The starting design is a nanobody directed at the Ppx/GppA phosphatase C-terminal domain-containing protein of a Verrucomicrobiota bacterium. The structures and binding effects described here, however plausible, are computed rather than measured.

Target sequence: MNAQSAREEVLALMQMLEEEPHHVQHVALLAVQLFDALEDLHGLGDHDRLILEAAAMLHDIGWSAAPSGKGHHRESARIIRQHGWQHFSPDSVNLMAEVARYHRKSLPDLEHEDFAALSPAERLRVQQLAAMLRIADGLDRGHQQHIIHLSAKLFPGRIVIHFRSPRPASREIAAATRKADLARAVFQSEIVFAPDPGMQLRAKP

Starting nanobody: DVQLVESGGGLVQPGGSLRLSCAASESIVSIYSMAWYRQGPGEQRELVAVIRPSGKIVYADSVKGRFTISRDNAKNMVYLLMSNLRPEDTAVYYCNRIGYEPWGQGTQVTVSS

Structure prediction before any mutation:
């Protein structure tokens, strides 16, 4: 599998169906930054990173099939599954679809048919990836790309996500705090958002 | 149960033009994003053009500047005007509301080399 070809395939679908490409590209950037910052916690690999990036790029394409916007996350998952992928395996496509499906609203649940059909290992991967996507999506709630960088510090039972925002981002932080629900559950940790310490406040001349 | 029927395909020489039509059994073409897909021999189905309820249009790079999607809301029709056709445009063309089952039978376009 060629990761560049896989990314190009994702970009092509996003460009056909996405009405706010800057938003979803930024969510993908933030999600991948969070993935990297939490590597010691989740232990996932490069393929999961690609799945997260792809799911973030495609998480809103369901708006094209949902005129009211209601259920667009489920429509995003349907579109991902129905697309003729050349550079993703069927198993990877199923993970991408489920991660996109759970970027908002209810948490993954065994009563959800497509989630229940995954193996236990795959279900955990979806929960971890969707947890990060939900936070990243909340951090661009206003679709203005105010949050430009993320890092994290890990403590027993607590994750501190440091954000860098040249402009006020209180609505984005409030949204991300509400959407940290899955992360709190799957990582069994408090989630705290704080401005990037020191470096952001001490600009070098 | 909405049915979409594709027509207008045929055999055409390179550089030629064809106009495909898609008839919907119900008034959906102004409500949903409507799309044209194509599937060449041994290939996966490819999304080539989309028209959104707002009227916004997007094309795949492979057909941009050569294909024009349009619709007639009163007649529940979606069209694809294909110009400057190339052998690689040979495919079965499908109309759909963004990959929603079931698919129609499609209409065959063959561009002889």
């Amino acid at each position: 599998m060629n990761a560049q070809s896989a990314r190009e395939e994702v970009l092509a679908l996003m460009q056909m169906l996405e009405e706010e490409p800057h938003h979803v590209q930024h969510v993908a950037l933030l999600a991948v930054q969070l993935f990297d910052a939490l590597e010691d916690l989740h232990g996932l690999g490069d393929h999961d990173r690609l799945i997260l990036e792809a799911a973030a790029m495609l998480h809103d394409i369901g708006w094209s099939a949902a005129p009211s916007g209601k259920g667009h996350h489920r429509e995003s998952a349907r579109i991902i599954r129905q697309h003729g992928w050349q550079h993703f395996s069927p198993d990877s496509v199923n993970l991408m679809a489920e991660v996109a499906r759970y970027h908002r609203k209810s948490l993954p649940d065994l009563e959800h048919e497509d989630f229940a059909a995954l193996s236990p290992a795959e279900r955990l991967r979806v929960q971890q990836l969707a947890a990060m996507l939900r936070i990243a999506d909340g951090l661009d709630r206003g679709h203005q790309q105010h949050i430009i960088h993320l890092s994290a510090k890990l403590f027993p039972g607590r994750i501190v996500i440091h954000f860098r925002s040249p402009r006020p981002a209180s609505r984005e932080i409030a949204a991300a705090t509400r959407k940290a629900d899955l992360a709190r559950a799957v990582f069994q940790s408090e989630i705290v958002f704080a401005p990037d310490p020191g470096m952001q406040l001490r600009a070098k001349p | 149960d909405v049915q979409l029927v594709e027509s207008g395909g045929g055999l055409v020489q390179p550089g030629g033009s064809l106009r495909l039509s898609c008839a919907a059994s119900e008034s959906i073409v102004s409500i949903y994003s409507m799309a044209w897909y194509r599937q060449g021999p041994g290939e996966q189905r490819e999304l080539v053009a989309v028209i959104r309820p707002s009227g916004k249009i997007v094309y795949a790079d492979s057909v941009k500047g050569r294909f024009t999607i349009s619709r007639d809301n009163a007649k529940n029709m979606v069209y694809l005007l294909m110009s400057n056709l190339r052998p690689e445009d040979t495919a079965v063309y499908y109309c759909n509301r963004i990959g929603y089952e079931p698919w129609g039978q499609g209409t065959q376009v063959t561009v002889s080399s």

Residues are numbered sequentially along each chain, not by an antibody scheme. In CDR1, the binder's Y32 rests on target P67, while S33 hydrogen-bonds to the backbone of target S64. In CDR2, R52 forms a salt bridge with target E19 and hydrogen-bonds to the backbone of M16 and L17. Binder V58 and framework L47 also cover this hydrophobic patch, and framework Q44 meets target G84. In CDR3, I98 lies against target L17 and I79, the backbones of I98 and G99 hydrogen-bond to target R78, and Y100 leans on that same arginine.

Each step mutates the parent sequence, meaning the best design so far, and is compared with it.

## Step 1: V50->E and Y59->F

The variant assessed here carries V50->E and Y59->F, and its predicted binding is far weaker than that of the parent sequence. Both CDR2 residues originally graze target M16, and V50 also grazes L17. The variant has no reliable docked structure. A charge beside these nonpolar side chains is plausibly costly, but the two effects cannot be separated. Neither mutation is kept.

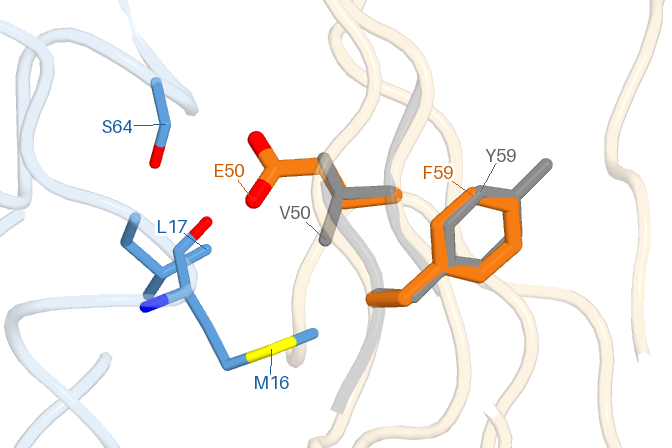
V50->E and Y59->F overlaid on the parent's pose near target M16, L17 and S64, with old side chains gray, new ones orange and target residues blue. Here and below, any dashes link polar atoms that lie close in one sampled model; some don't hold up in repeat predictions, and the text doesn't count them.

## Step 2: Y32->D and E101->Q

Y32->D with E101->Q gives essentially no change in predicted binding. D32 gives up the tyrosine's contact with target P67. Q101 settles against target Q82, which the glutamate only brushed, and the backbones of binder G99 and Y100 gain hydrogen bonds to Q82. Meanwhile, I98 loses its packing on target L17 and its hydrogen bond to R78. Gains and losses may cancel, and the parent sequence stands.

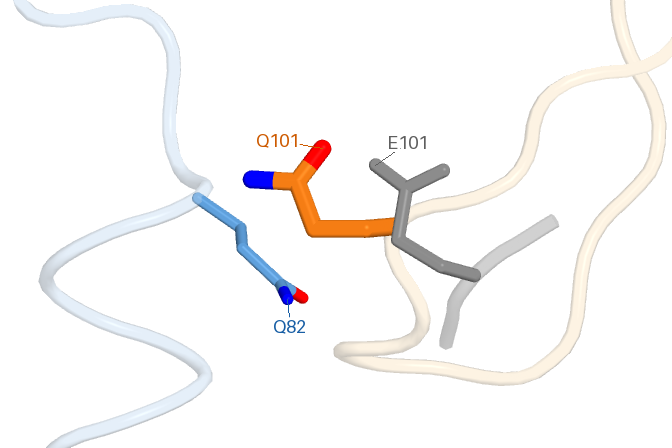
E101->Q beside target Q82.

## Step 3: Y59->N and G99->R

If Y59->N and G99->R are applied, binding is predicted to fall sharply. Y59 has only a marginal contact with target M16, whereas G99 bonds through its backbone to target R78. No dependable pose emerges for the variant. A new arginine so near R78 could be repelled, although this pair alone cannot establish that. Both mutations are dropped.

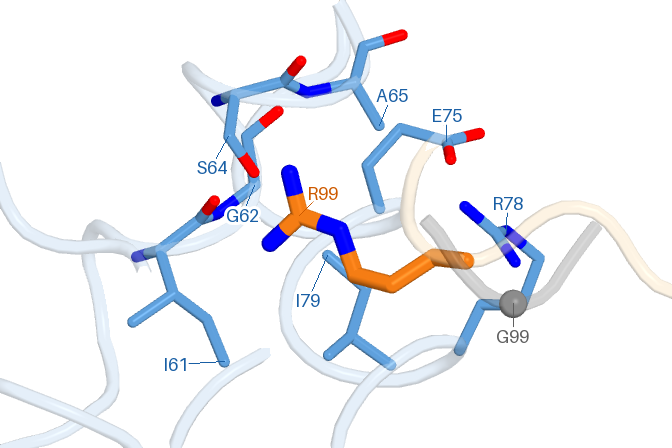
G99->R overlaid on the parent's pose, among target residues including S64, E75, R78 and I79.

## Step 4: S33->D and Y59->M

In the calculation, S33->D with Y59->M appears to boost binding. Like the serine, D33 packs against target S64, but it now makes both a backbone-to-backbone hydrogen bond and a further hydrogen bond to that residue. M59 skims target M16 much as the tyrosine did. A carboxylate is a good partner for serine, so position 33 is a plausible source of the gain, though neither mutation is tested alone. Both enter the parent sequence.

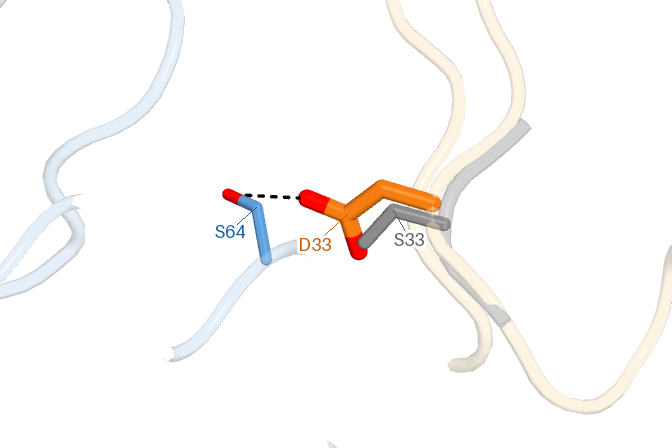
S33->D beside target S64.

## Step 5: Y32->W

According to the model, Y32->W likely diminishes binding by a wide margin. The larger ring keeps the contact with target P67 and extends to A65, but binder I98 loses its backbone hydrogen bond to target R78. Fitting the tryptophan may disturb CDR3, so more contact at one position need not improve the whole interface. The parent sequence keeps Y32.

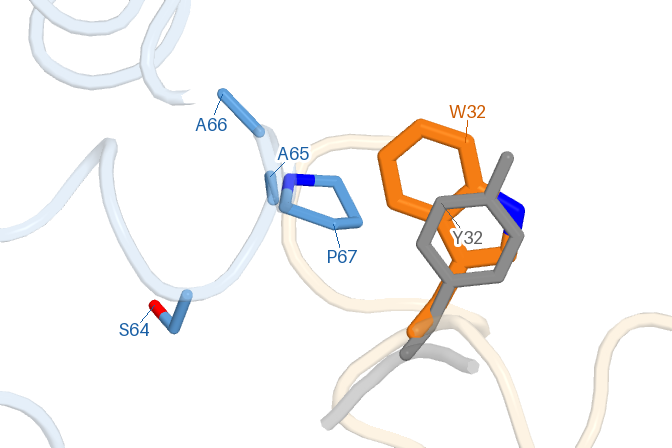
Y32->W beside target S64, A65, A66 and P67.

## Step 6: Y32->W and Y100->R

Here the variant combines Y32->W with Y100->R, and its predicted binding is stronger than that of the parent sequence. W32 again covers target A65 and P67, and binder I31 now joins it on P67. Where Y100 leaned on target R78, R100 forms a salt bridge with target E75 and hydrogen-bonds to the backbone of A65. These gains apparently outweigh having a positive charge close to R78.

This variant differs from that of step 5 only at position 100, so the arginine accounts for the reversal. Whether it needs the tryptophan is untested. Both mutations are carried forward.

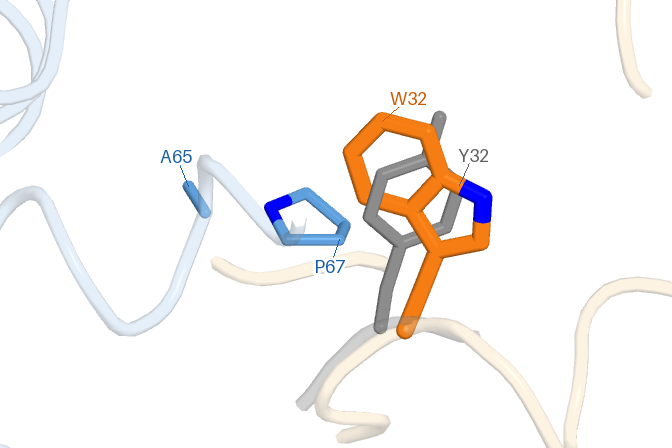
Y32->W against target A65 and P67.

## Step 7: D33->M and I98->F

D33->M with I98->F yields a much poorer binder by prediction. In the parent sequence, D33 hydrogen-bonds to target S64, and I98 fits among target L17, S64 and I79. The variant cannot be placed with confidence. Methionine lacks the carboxylate and phenylalanine may crowd the isoleucine's site, so either could be responsible. Neither is retained.

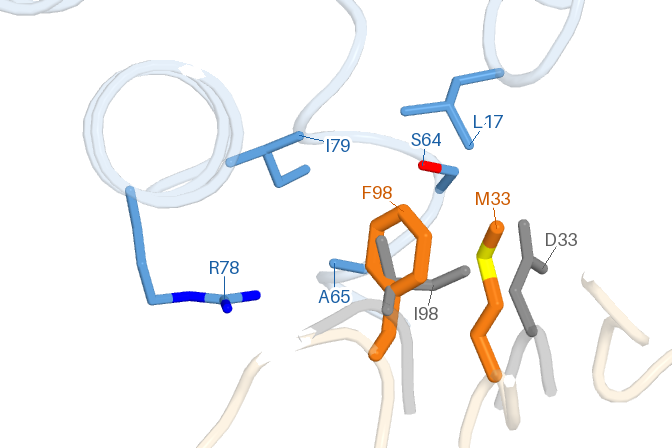
I98->F and D33->M near target L17, S64, A65, R78 and I79.

## Step 8: W32->F and I98->V

If W32->F and I98->V are introduced, binding is expected to go down. F32 still touches target P67 but no longer reaches A65. V98 keeps the isoleucine's packing partners but loses the backbone hydrogen bond to target R78. Binder I31 also leaves P67, and R100 loses its bond to the A65 backbone. The smaller side chains seem to loosen neighbouring contacts, and the parent sequence is unchanged.

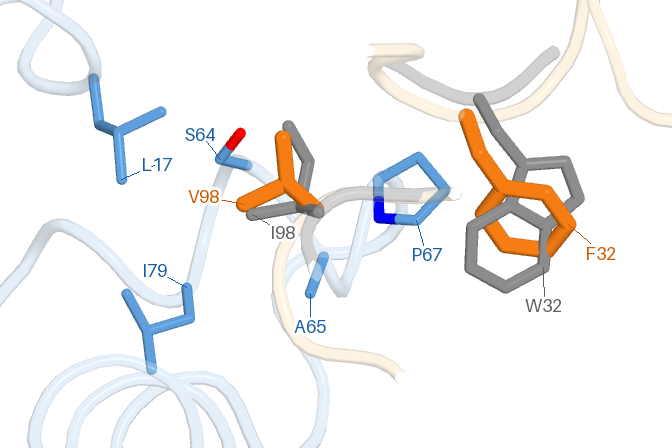
I98->V and W32->F near target L17, S64, A65, P67 and I79.

## Step 9: G99->R

As modelled, G99->R alone appears to compromise binding severely. The glycine's backbone bonds to target R78, whereas the arginine variant finds no convincing pose. A positive charge probably sits badly beside target R78 and hydrophobic I79, which may also explain step 3. G99 stays.

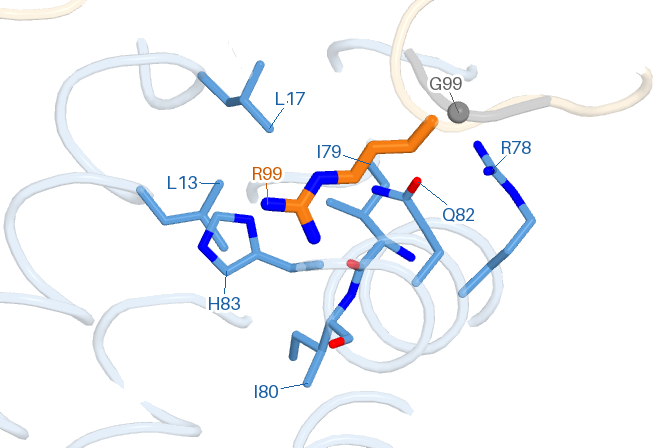
G99->R overlaid on the parent's pose, near target residues including L17, R78, I79, Q82 and H83.

## Step 10: V50->Y

From what the model says, V50->Y likely weakens binding greatly. The valine only brushes target M16 and L17, yet with tyrosine there is no trustworthy docking. Together with the glutamate in step 1, this suggests a tight space suited to a small nonpolar residue. The valine remains.

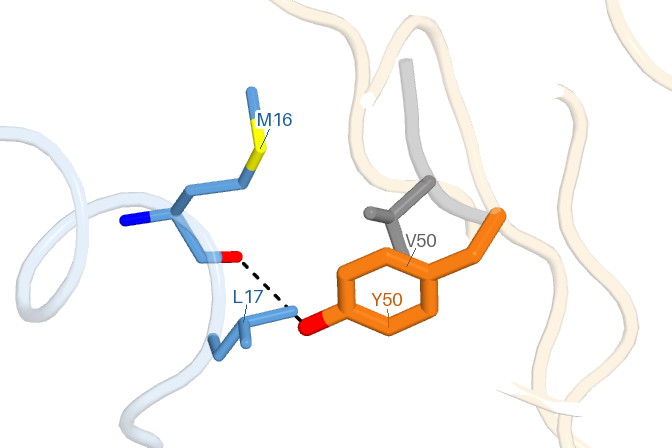
V50->Y near target M16 and L17.

## Step 11: D33->N and I98->L

The next variant carries D33->N and I98->L, and its computed binding is far weaker than that of the parent sequence. D33's hydrogen bond to target S64 and I98's packing on L17, S64 and I79 give way to an uncertain pose. Both mutations look conservative, but asparagine removes a charge and leucine moves a branch point. Which matters more is unresolved, and both are discarded.

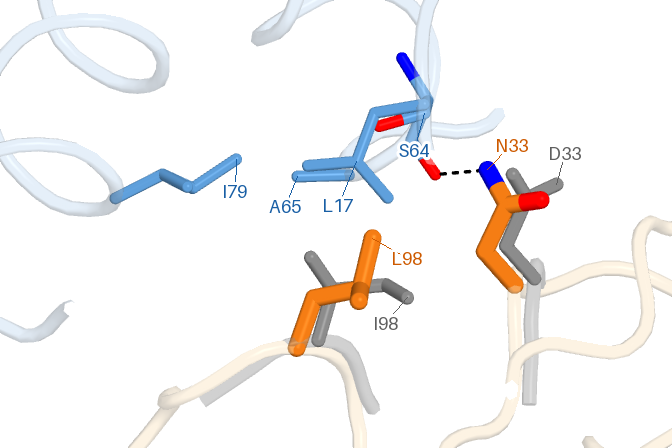
I98->L and D33->N near target L17, S64, A65 and I79.

## Step 12: G99->L

G99->L makes for a better predicted binder. The backbone hydrogen bond to target R78 survives, and the new side chain packs against target I79, Q82 and H83. The position therefore has room for a side chain, which suggests that arginine's difficulty lies in its charge or length. Leucine can cover this surface without burying a charge, and it joins the parent sequence.

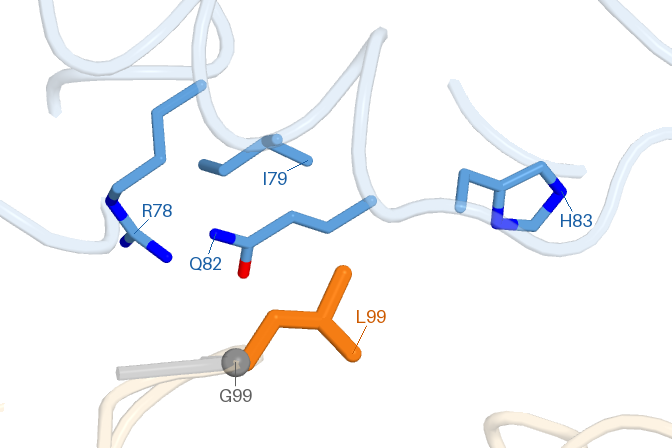
G99->L among target R78, I79, Q82 and H83.

## Step 13: W32->I and I98->V

If W32->I and I98->V are applied, predicted binding drops steeply. I32 touches target P67 but not A65. V98 keeps target L17, I79 and the bond to R78, but loses S64. Binder D33 gains a backbone-to-backbone bond with S64 and R100 packs against R78, evidently without compensating. Step 8 shares V98 and falls less, hinting that position 32 prefers an aromatic ring, though its parent lacked L99. Neither mutation is adopted.

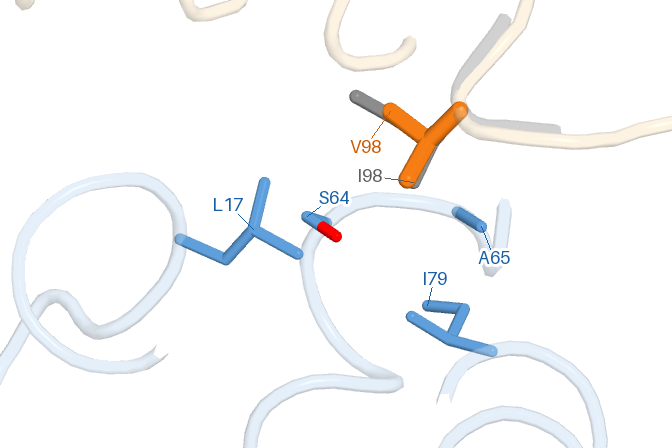
I98->V near target L17, S64, A65 and I79.

## Step 14: R52->H

In the prediction, R52->H appears to impair binding badly. The arginine pairs with target E19, packs on L17 and hydrogen-bonds to the backbone of M16 and L17. Histidine retains only packing on E19, probably because it is shorter and mostly uncharged. R52 is kept.

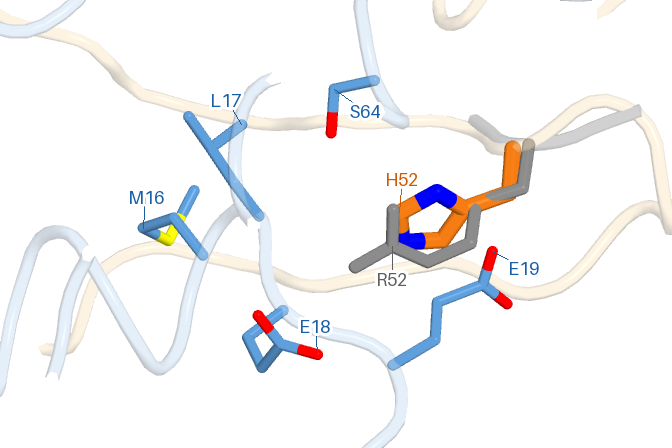
R52->H near target M16, L17, E18, E19 and S64.

## Step 15: R52->Y and L99->R

The model indicates that R52->Y with L99->R likely diminishes binding drastically. Tyrosine cannot reproduce the salt bridge to target E19, and arginine replaces the leucine lying on target I79, Q82 and H83. No credible pose results. Steps 9 and 14 give reason to suspect both positions, and the parent sequence stands.

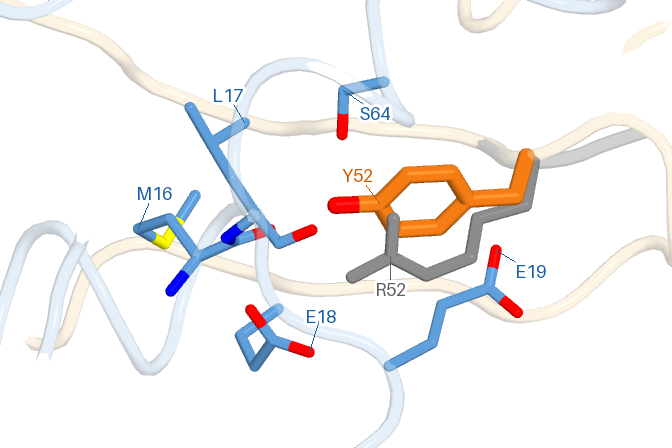
R52->Y overlaid on the parent's pose, near target M16, L17, E18, E19 and S64.

## What this target wants

The best design overall comes from step 12 and carries Y32->W, S33->D, Y59->M, G99->L and Y100->R. Its interface is modelled with confidence, and its predicted binding is far stronger than that of the start.

Final nanobody: DVQLVESGGGLVQPGGSLRLSCAASESIVSIWDMAWYRQGPGEQRELVAVIRPSGKIVMADSVKGRFTISRDNAKNMVYLLMSNLRPEDTAVYYCNRILREPWGQGTQVTVSS

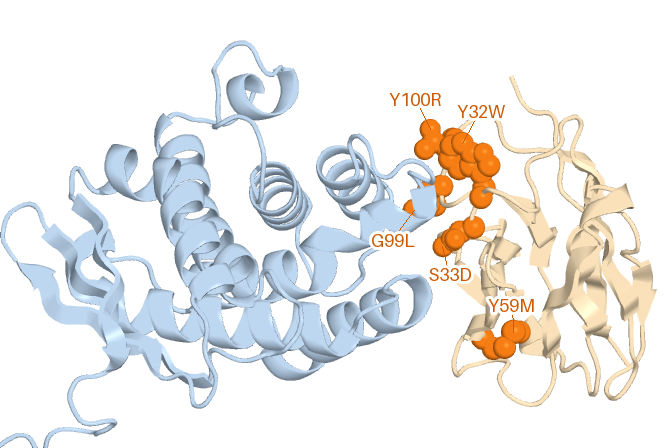
The final complex, with the target pale blue, the binder pale orange and the side chains that differ from the start as orange spheres.

The predictions favor a hydrophobic core flanked by well-placed charges. Binder I98 and L99 cover the surface around target L17 and I79 while their backbones bond to R78, and L47, V58 and A60 pack on target M16. Arginine at binder position 52 engages target E19 and the nearby backbone, and arginine at 100 reaches E75. Aspartate at 33 suits target S64. Tryptophan at 32 spans target A65 and P67, but is favored only alongside R100.

The predictions disfavor arginine at 99, loss of the arginine at 52, and a bulky or charged residue at 50. Replacing D33 or I98 also looks risky, even with similar side chains, although that evidence comes entirely from paired mutations.